The target is a CopG family transcriptional regulator from Gammaproteobacteria, and the sequence used may be one domain of the full protein. Regulators of this family are typically small DNA-binding proteins. The binder is a nanobody, a single antibody domain that makes contact mostly through three loops, CDR1, CDR2 and CDR3. Residues in both chains are numbered sequentially from the first one shown.

Target sequence: MPNKTKVSFAVPTNLKNELQEHVIKDGYGLRGKSKWISEAVESLFEYNEFLELISYSDEMYGFDQIETAVLDYSLKHKLDKAVVEIRKEFPTLEGVKSRIMRTAVLQRILRS

Starting nanobody: EVQLVESGGGLVQAGGSLRLSCVASGIVSGLIFMAWYRQPPGNERDWVATIIYKNTDYADSVKGRFTVSRDNAKNTLYLQMNSLEPEDTATYYCWDLQRSIWGQGTLVTVSS

Structure prediction before any mutation:
């Protein structure tokens, strides 16, 4: 079962706290954070205006915490491909992987 | 020390319209990651609409009838509610994810 990989990303304290509360509220338990985050990433990739959302994450501030999620290989592959696509559209944008992960978490929180 | 204050609620006949406002007090640099929620009498708080920068999304029950917008110069978030139905009766709240603050709510009552 080595078809999983760890992804780390910076988050503000408020976003980390909201993530924890939603993981608990949604019934995922202590070990369900990676599943919750994985579902958020899948949902973001299906969102019609996904690329627009990613481009605006500079308005977030206070990246003083680290979050980690374990993703299966197929989702990691989609993530890596999305990073390549976004860098083509926005070649000066930095931290693209972290932007995707934060935006996935943020949009799921804001829609629940 | 930022506070959110909703206004514009009231009694309206089914089919009518209302425009809710959510005004941020204090010095803010924008209301970028915002949502509207509502709590029907005796029920849990439900998601209504989200705005992330220019990107908007809506709960299926209000899609096509409600429009969220923002005026950053006035530090104000709006919810335009058209074709109101009795099921829209609730206290409406705005939420700022970045600052982790809720407004106090404004009551909307839709009579048949």
């Amino acid at each position: 079962m080595p078809n999983k990989t760890k992804v780390s990303f910076a988050v503000p304290t408020n976003l980390k706290n909201e993530l924890q509360e939603h993981v608990i509220k949604d019934g995922y338990g202590l070990r369900g954070k990676s599943k919750w985050i994985s579902e958020a990433v899948e949902s973001l990739f299906e969102y019609n205006e996904f690329l627009e959302l990613i481009s605006y994450s500079d308005e977030m501030y206070g990246f003083d915490q680290i979050e980690t999620a374990v993703l299966d290989y197929s989702l990691k592959h989609k993530l890596d491909k999305a990073v390549v696509e976004i860098r083509k559209e926005f070649p000066t944008l930095e931290g693209v992987k972290s932007r995707i992960m934060r935006t996935a978490v943020l949009q799921r929180i804001l829609r629940s | 020390e930022v506070q959110l204050v909703e206004s514009g609620g009231g009694l309206v006949q089914a089919g009518g319209s209302l425009r809710l406002s959510c005004v941020a007090s204090g010095i803010v640099s924008g209301l970028i990651f915002m949502a509207w929620y509502r709590q029907p009498p005796g029920n849990e708080r439900d998601w209504v609409a989200t705005i992330i920068y220019k990107n908007t999304d809506y709960a299926d029950s209000v899609k096509g009838r409600f429009t969220v917008s923002r005026d950053n110069a006035k530090n104000t978030l709006y919810l335009q509610m058209n074709s109101l139905e009795p099921e829209d009766t609730a206290t409406y709240y705005c939420w700022d994810l970045q600052r982790s603050i809720w407004g106090q709510g404004t009551l909307v009552t839709v009579s048949s």

The structures were predicted, and every effect reported here rests on a model's computed judgement of the interface; nothing was measured.

The site on the target is mostly helical. One part combines the apolar side chains of Leu15, Leu106, Ile109 and Leu110 with Glu18. Beside it lie Glu52, Leu53, Tyr56 and Glu59, followed by the loop residues Met60 and Tyr61. Tyr47 and Glu49 sit at one edge, and Arg111 adds a positive charge. The site is therefore greasy in the middle, with acidic groups around it.

In the starting model, the binder's CDR1 placed Ile32 and Phe33 against target Glu59, with Phe33 also reaching Met60 and Leu106. In CDR2, Ile52 lay on Leu53, Leu106, Gln107 and Leu110, Tyr53 touched Tyr56, Asn55 hydrogen-bonded to Tyr47 and Glu49, and Asp57 formed a salt bridge with Arg111. In CDR3, Trp95 and Leu97 covered Ile109 and Leu110, while Gln98 and Ser100 made polar contacts. In each round below, mutations were made in the best design so far, called the parent.

**Round 1: p.Phe33Ala + p.Tyr53Asp**

The first round joined p.Phe33Ala in CDR1 with p.Tyr53Asp in CDR2. Predicted binding was much weaker, and the starting design remained the parent. Phe33 had rested on target Glu59, Met60 and Leu106, and Tyr53 on Tyr56. The model could not place either replacement with confidence, so no new contacts can be described. Alanine is far smaller than phenylalanine and probably could not fill the same space, but the pair does not show how much each mutation contributed.

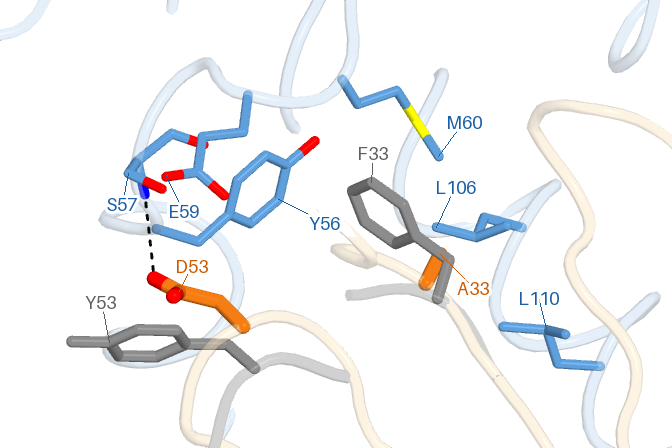
Close-up of p.Phe33Ala + p.Tyr53Asp, with the old side chains in gray, the new ones in orange and target residues including Tyr56, Glu59, Met60 and Leu106 in blue. Only one of the repeated predictions is pictured each time, with dashes for its possible hydrogen bonds; the text goes by what most predictions agree on, which may be fewer bonds.

**Round 2: p.Thr56Ile**

Here p.Thr56Ile, near the end of CDR2, was tested alone. The mutation was predicted to diminish binding, and the parent was kept. Thr56 had only grazed target Tyr47, and Ile56 made no lasting contact at all. Elsewhere, Trp47 and Thr50 lost their hydrogen bonds to the backbone of target Leu110, Tyr37 gained one there, and Asp57 turned from Arg111 to Tyr47. These shifts accompany the result but do not clearly explain it.

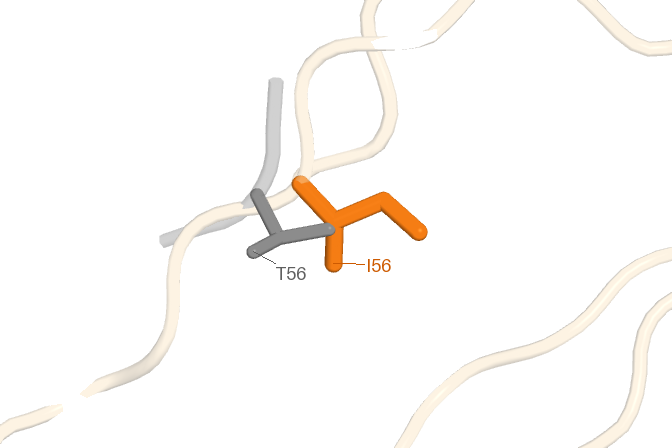
Close-up of p.Thr56Ile, where no target residue is close enough to be drawn.

**Round 3: p.Tyr53Phe + p.Leu97Phe**

This round paired p.Tyr53Phe in CDR2 with p.Leu97Phe in CDR3. Predicted binding was essentially unchanged, so the parent stayed in place. Phe53 kept the contact with target Tyr56, which suggests that the tyrosine's hydroxyl mattered little there. Leu97 had covered Leu15, Ile109 and Leu110; Phe97 kept Leu15 but otherwise moved to Asn14, Met60 and Leu106, and its backbone hydrogen-bonded to Asn14. One set of apolar contacts was largely exchanged for another.

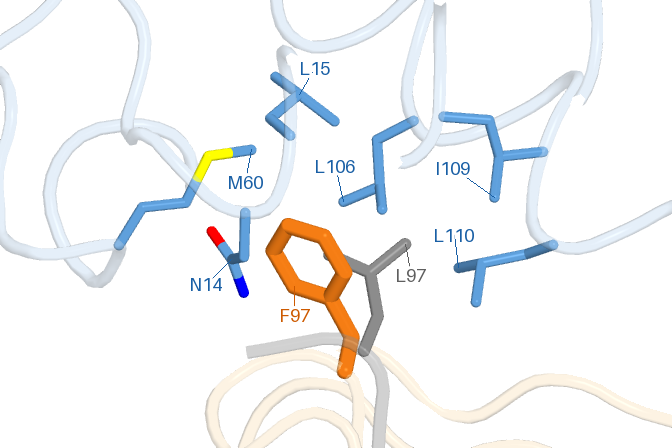
Close-up of p.Leu97Phe, with target residues including Asn14, Leu15, Met60, Leu106 and Leu110.

**Round 4: p.Ile32Asn + p.Tyr53Gly**

The next pair was p.Ile32Asn in CDR1 and p.Tyr53Gly in CDR2. Predicted binding was improved, and the double mutant became the new parent. Ile32 had leaned on target Glu59 with a side chain that cannot hydrogen-bond; Asn32 stayed against Glu59 and added a hydrogen bond to it. Gly53 gave up most of the contact with Tyr56, while the backbone of neighboring Lys54 gained a hydrogen bond to that residue. A polar side chain plausibly suits the acidic Glu59 better, though the two mutations were not separated.

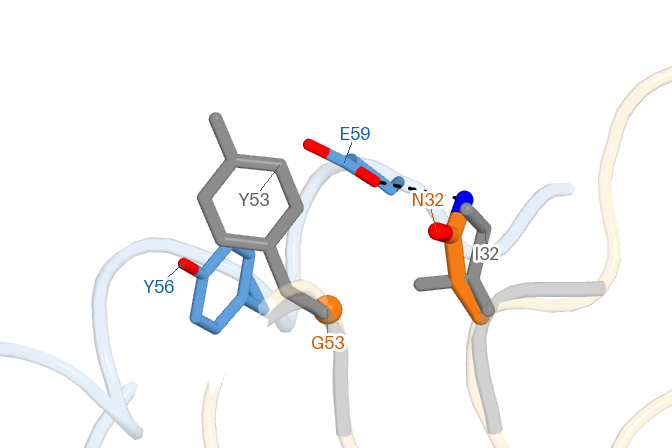
Close-up of p.Ile32Asn + p.Tyr53Gly, with target residues Tyr56 and Glu59.

**Round 5: p.Leu97Phe + p.Ser100Gly**

Two CDR3 positions changed together: p.Leu97Phe and p.Ser100Gly. Predicted binding was about the same as the parent's, and neither mutation was carried forward. Phe97 kept target Leu15 and Leu106, lost Glu18 and Leu110, and gained Asn14, including a hydrogen bond from its backbone. Ser100 had touched Asn14 and hydrogen-bonded to Glu18; Gly100, with no side chain, held neither contact. The contacts do not show why these losses carried no net predicted cost.

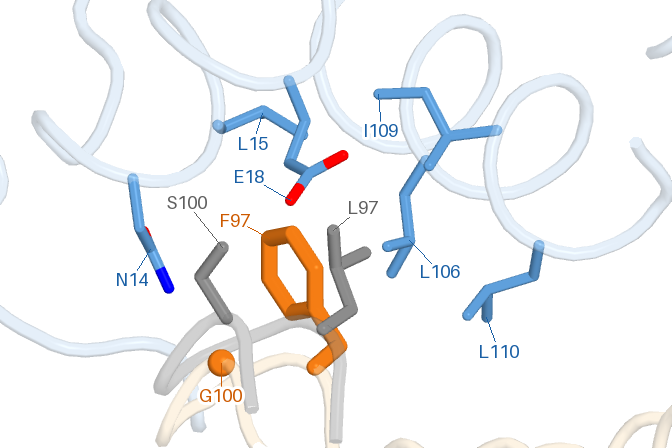
Close-up of p.Leu97Phe + p.Ser100Gly, with target residues including Asn14, Leu15, Glu18, Leu106 and Leu110.

**Round 6: p.Asp57Arg + p.Leu97Tyr**

This round combined p.Asp57Arg in CDR2 with p.Leu97Tyr in CDR3. The pair was expected to hurt binding badly, and the parent was retained. Asp57 had formed a salt bridge with target Arg111. Arg57 instead brought a second positive charge close to it, and that repulsion is a likely part of the loss. Tyr97 still lay on Leu15, Leu106 and Leu110 and hydrogen-bonded to Asn14, but nearby Trp95 lost Glu18 and Ile109. The share due to each mutation is unknown.

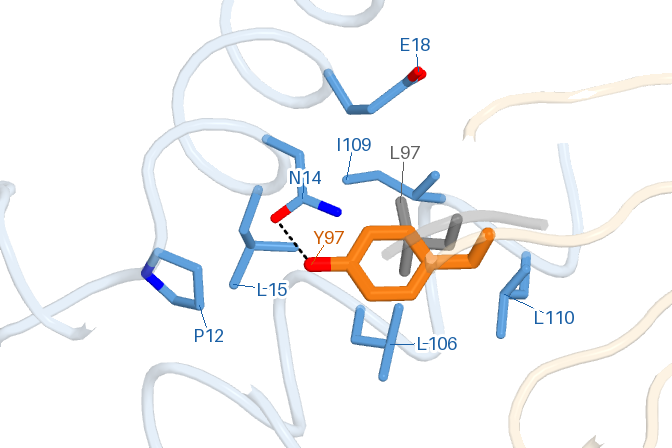
Close-up of p.Leu97Tyr, with target residues including Asn14, Leu15, Glu18, Leu106 and Leu110.

**Round 7: p.Asn55Asp + p.Gln98Leu**

The mutations were p.Asn55Asp in CDR2 and p.Gln98Leu in CDR3. Predicted binding was greatly reduced, and the parent did not change. Asn55 had hydrogen-bonded to target Tyr47, Glu49 and Glu52. Asp55 lost those bonds, and its new salt bridge with Arg111 did not rescue the design. A negative charge beside two glutamates may have been unfavorable. Leu98 left Tyr61 for Glu59, Met60 and Leu106, and Phe33 lost Glu59 and Met60. The pair alone cannot assign the blame.

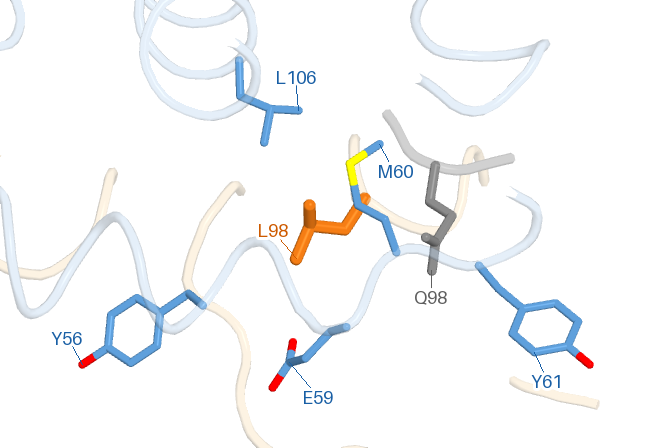
Close-up of p.Gln98Leu, with target residues Tyr56, Glu59, Met60, Tyr61 and Leu106.

**Round 8: p.Ala35Gly + p.Asn55Val**

Round 8 brought together p.Ala35Gly in CDR1 and p.Asn55Val in CDR2. The combination was predicted to boost binding and became the new parent. Residue 35 merely brushed target Leu110 both before and after. Val55 gave up the hydrogen bonds of Asn55 but lay against Glu49, Glu52 and Leu53. Its apolar side chain plausibly suits Leu53, although the gain cannot be credited to either mutation alone. Asp57 also gained contact with Tyr47, including a hydrogen bond.

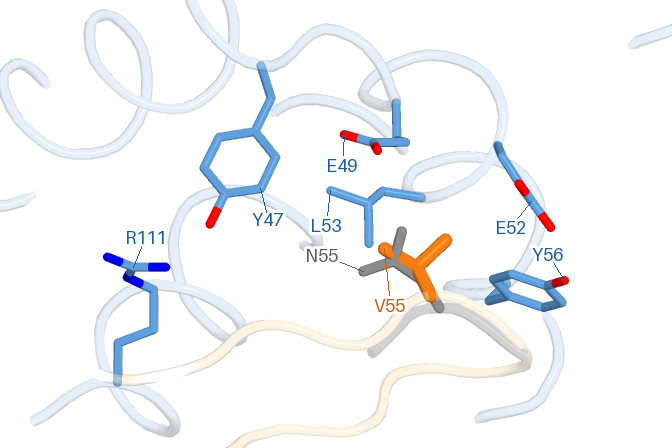
Close-up of p.Asn55Val, with target residues including Tyr47, Glu49, Glu52, Leu53 and Arg111.

**Round 9: p.Trp95Met**

A single CDR3 mutation, p.Trp95Met, was tried next. Predicted binding was unchanged, and the parent kept its tryptophan. Trp95 had spread over target Glu18, Ile109 and Leu110, whereas Met95 only skimmed Glu18 and Leu110. So much contact disappeared that a loss might have been expected, and the contacts do not explain its absence.

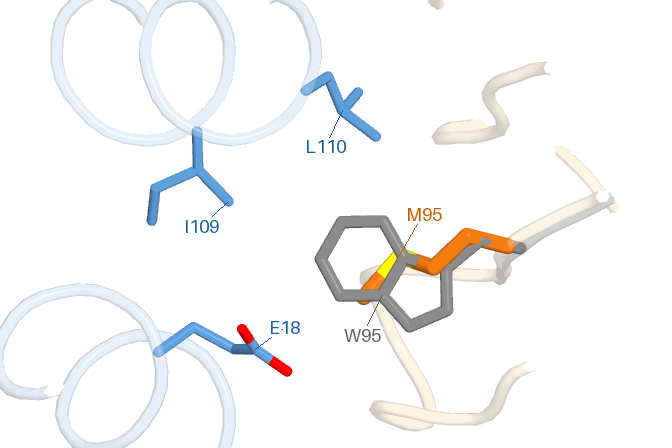
Close-up of p.Trp95Met, with target residues Glu18, Ile109 and Leu110.

**Round 10: p.Phe33Leu**

In CDR1, p.Phe33Leu was made alone. Predicted binding was weaker, and the parent held. Phe33 had reached target Tyr56, Glu59, Met60 and Leu106; Leu33 kept only Met60. Leucine is apolar too, but it is smaller and has no aromatic ring, so it probably covered this patch less well. New hydrogen bonds from Leu97 and Gln98 elsewhere in the interface did not make up the difference.

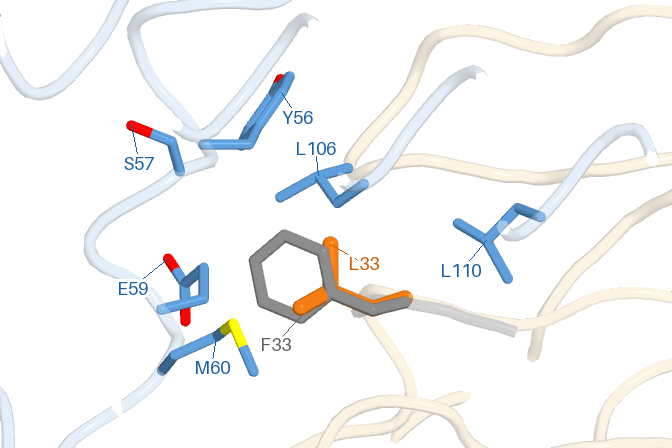
Close-up of p.Phe33Leu, with target residues including Tyr56, Glu59, Met60 and Leu106.

**Round 11: p.Phe33Ile + p.Thr50Pro**

The same CDR1 position changed again in p.Phe33Ile, now with p.Thr50Pro in CDR2. Predicted binding fell sharply, and the parent remained. Ile33 held target Met60 and Leu106 and gained Leu110, but lost Tyr56 and Glu59. Pro50 still lay on Leu110, as Thr50 had. Isoleucine, like leucine, lacks the ring of phenylalanine, which may account for part of the drop; the contribution of the proline cannot be separated.

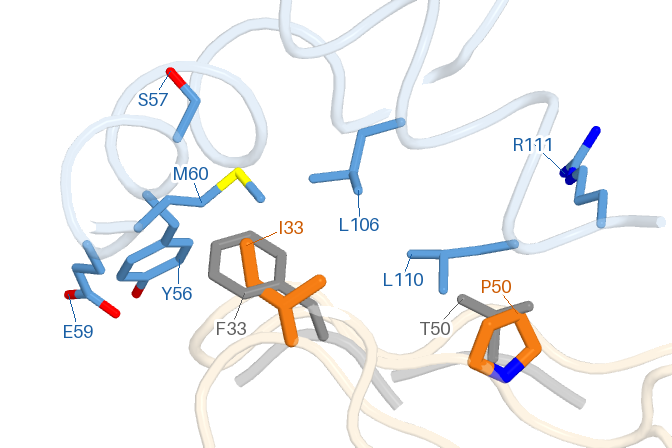
Close-up of p.Phe33Ile + p.Thr50Pro, with target residues including Tyr56, Glu59, Met60, Leu106 and Leu110.

**Round 12: p.Gln98Leu**

In CDR3, p.Gln98Leu returned, this time alone and in the newer parent. It was expected to help, and the mutant became the parent. Gln98 had touched target Met60 and Tyr61, and its side chain had hydrogen-bonded to the backbone of Tyr61. Leu98 lost that bond, kept both neighbors and added Pro12, while its backbone still hydrogen-bonded to Asn14. An apolar side chain probably suits this largely apolar pocket. The gain came even though Ser100 lost its hydrogen bond to Glu18.

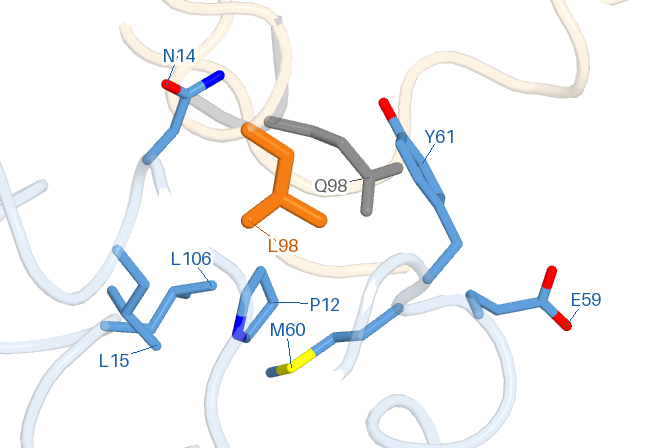
Close-up of p.Gln98Leu, with target residues including Pro12, Asn14, Met60 and Tyr61.

**Round 13: p.Asn32Leu + p.Asp57Met**

This pair joined p.Asn32Leu in CDR1 with p.Asp57Met in CDR2. Predicted binding showed no real change, and the parent was kept. Both Asn32 and Leu32 rested on target Glu59. Asp57 had contacted and hydrogen-bonded to Tyr47; Met57 lost the bond but reached Leu53 and Arg111 as well. Its wider apolar contact may have offset the lost polar one, but opposing effects of the two mutations could also have cancelled.

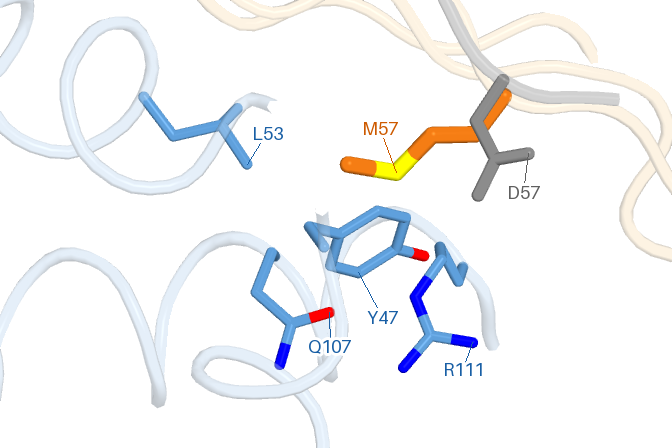
Close-up of p.Asp57Met, with target residues Tyr47, Leu53, Gln107 and Arg111.

**Round 14: p.Gly53Leu + p.Val55Ser**

Two CDR2 positions were altered, p.Gly53Leu and p.Val55Ser. Predicted binding was reduced, and the parent was unchanged. Leu53 of the binder lay on target Tyr56 and Glu59, where Gly53 had hardly touched anything. Ser55, however, only grazed the target's Leu53 and lost Glu49 and Glu52, and Phe33 and Ile52 both came away from Tyr56. Serine is smaller and more polar than valine, so it probably filled the space less well, but the leucine may also have contributed.

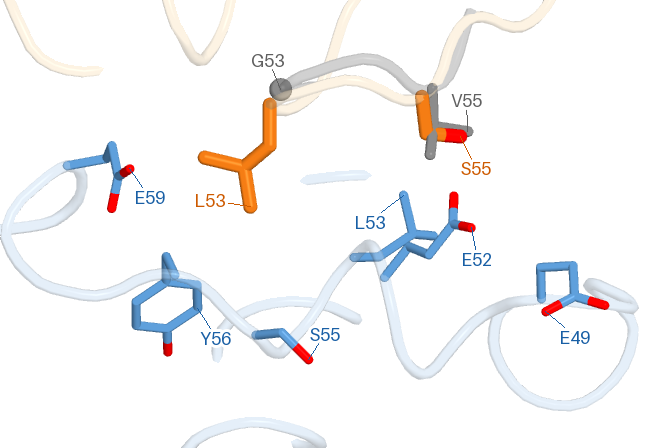
Close-up of p.Gly53Leu + p.Val55Ser, with target residues including Glu49, Glu52, Leu53, Tyr56 and Glu59.

**Round 15: p.Leu98Tyr + p.Ser100Leu**

CDR3 received p.Leu98Tyr and p.Ser100Leu. Binding was predicted to be far weaker, and the parent stood. Tyr98 kept target Met60, Tyr61 and the backbone hydrogen bond to Asn14, but lost Pro12. Leu100 kept Asn14 and added contact with Glu18. Tyrosine is bulkier than leucine and carries a polar hydroxyl, so it may have fitted the pocket poorly, while an apolar side chain beside the charged Glu18 offers little. Neither effect was isolated.

**Round 16: p.Phe33Tyr + p.Ile52Leu**

Round 16 set p.Phe33Tyr in CDR1 beside p.Ile52Leu in CDR2. Predicted binding was strongly reduced, and neither mutation was kept. Tyr33 retained target Met60 and Leu106 but lost Tyr56 and Glu59. Leu52 kept Leu53, Leu106, Gln107 and Leu110 and also lost Tyr56. Tyrosine preserves the ring but adds a polar hydroxyl, which may be unwelcome here. The size of the drop is not fully explained by these contacts, and the pair leaves the cause open.

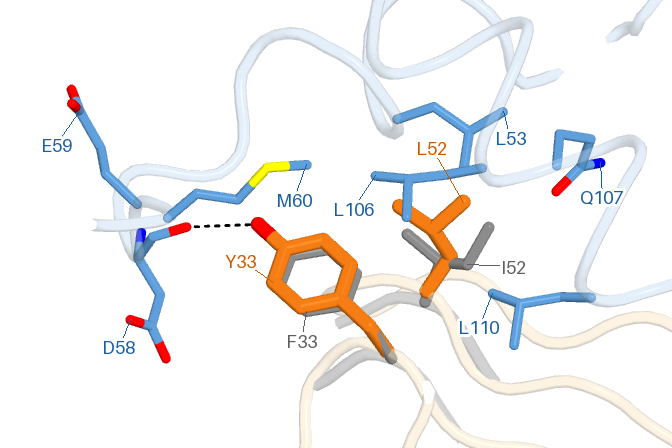
Close-up of p.Phe33Tyr + p.Ile52Leu, with target residues including Leu53, Glu59, Met60, Leu106 and Leu110.

**Round 17: p.Thr50Ser + p.Leu98Ala**

The pair was p.Thr50Ser in CDR2 and p.Leu98Ala in CDR3. It was predicted to diminish binding, and the parent remained. Ala98 kept its backbone hydrogen bond to target Asn14 but lost Pro12, Met60 and Tyr61. Ser50 only brushed Leu110 and no longer reached Arg111. Both new side chains are smaller, so lost packing is the likely reason, without showing which loss counted more.

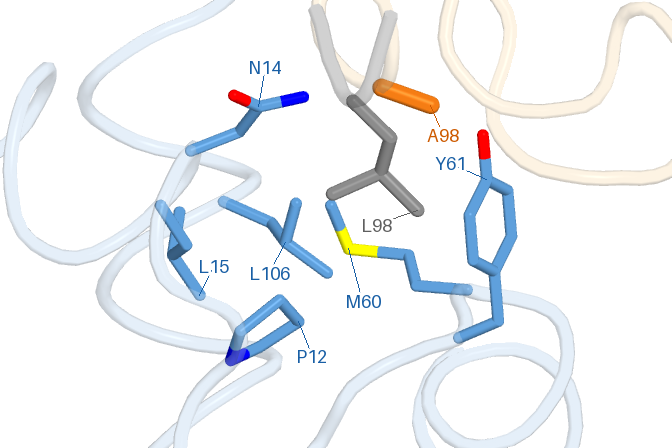
Close-up of p.Leu98Ala, with target residues including Pro12, Asn14, Met60 and Tyr61.

**Round 18: p.Gly35Gln**

In CDR1, p.Gly35Gln was tested alone. Predicted binding was much weaker, and the parent kept its glycine. Gly35 had barely met target Leu110; Gln35 lay on it, and its side chain hydrogen-bonded to the Leu110 backbone. Yet Phe33 lost Glu59 and Met60, and Tyr37 lost its own hydrogen bond to the Leu110 backbone. The larger side chain probably displaced its neighbors, at a cost beyond what its new contacts returned.

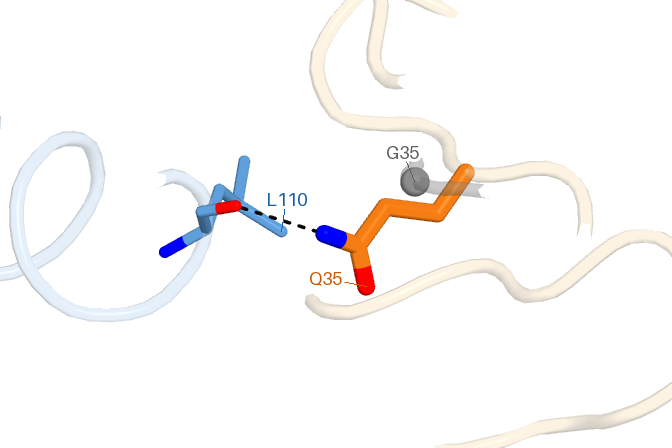
Close-up of p.Gly35Gln, with target residue Leu110.

**Round 19: p.Gly53Leu + p.Leu97Val**

This round joined p.Gly53Leu in CDR2 with p.Leu97Val in CDR3. Predicted binding was weaker, and the parent was retained. Leu53 again covered target Tyr56 and Glu59, but Phe33 and Ile52 lost Tyr56, as did the backbone hydrogen bond of Lys54. Val97 kept Leu110 and lost Leu15 and Ile109. Valine is shorter than leucine and probably could not span the same patch, though the binder's Leu53 may share responsibility.

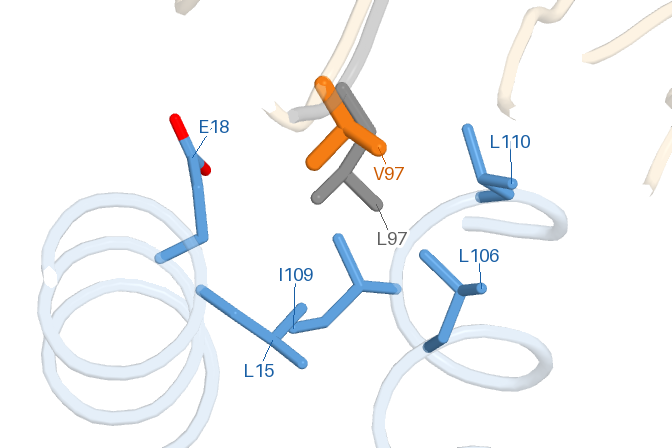
Close-up of p.Leu97Val, with target residues Leu15, Glu18, Leu106, Ile109 and Leu110.

**The final design**

The best design was the parent established in round 12. It carries p.Ile32Asn, p.Ala35Gly, p.Tyr53Gly, p.Asn55Val and p.Gln98Leu, and its predicted binding is much stronger than that of the starting nanobody.

Final nanobody: EVQLVESGGGLVQAGGSLRLSCVASGIVSGLNFMGWYRQPPGNERDWVATIIGKVTDYADSVKGRFTVSRDNAKNTLYLQMNSLEPEDTATYYCWDLLRSIWGQGTLVTVSS

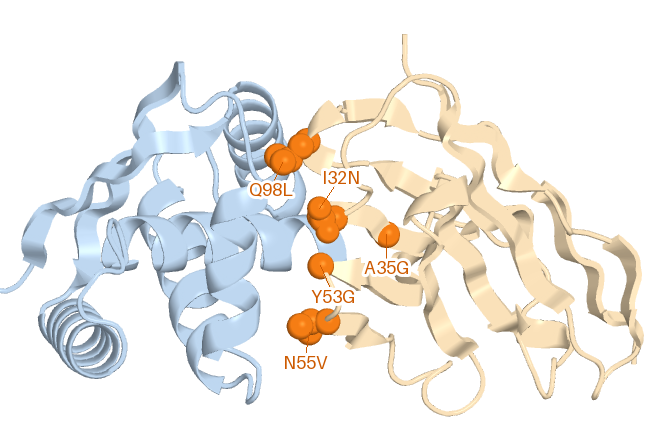
The whole final complex, with the target in pale blue, the binder in pale orange and the side chains that differ from the start as orange spheres.

**What this target wants from a binder**

The predictions favor a binder that covers the apolar center and treats its charged surroundings with care. Position 33 is the clearest anchor. Phenylalanine there spans target Tyr56, Glu59, Met60 and Leu106; leucine alone weakened predicted binding, and alanine, isoleucine and tyrosine all appeared in pairs that did much worse.

Position 98 favors a mid-sized apolar side chain against Pro12, Met60 and Tyr61. Leucine helped when tested alone in the later parent, while alanine and tyrosine sat in losing pairs. Position 97 tolerated leucine or phenylalanine over the patch around Leu15; valine and tyrosine are less promising, but neither was tested alone.

Position 35 needs to stay small, since glutamine alone was very costly. At position 55, valine beside Leu53 looks favorable, serine less so, and aspartate near Glu49 and Glu52 is best avoided, all with the doubt that comes from paired mutations. Glycine at 53 belonged to an improved pair, and leucine there to two weaker ones, even though it touched more of the target. Asparagine at 32 can hydrogen-bond to Glu59, but its own benefit was never isolated.

Near Arg111, position 57 should probably not be positive; aspartate and methionine both appeared in designs that held up. Threonine at 56 is preferable to isoleucine, for reasons the contacts leave unclear. Tryptophan at 95 seems replaceable by methionine despite its broad contact. The general lesson is that added contact is not the same as predicted improvement: a new side chain must suit its target neighbors without disturbing the binder residues around it.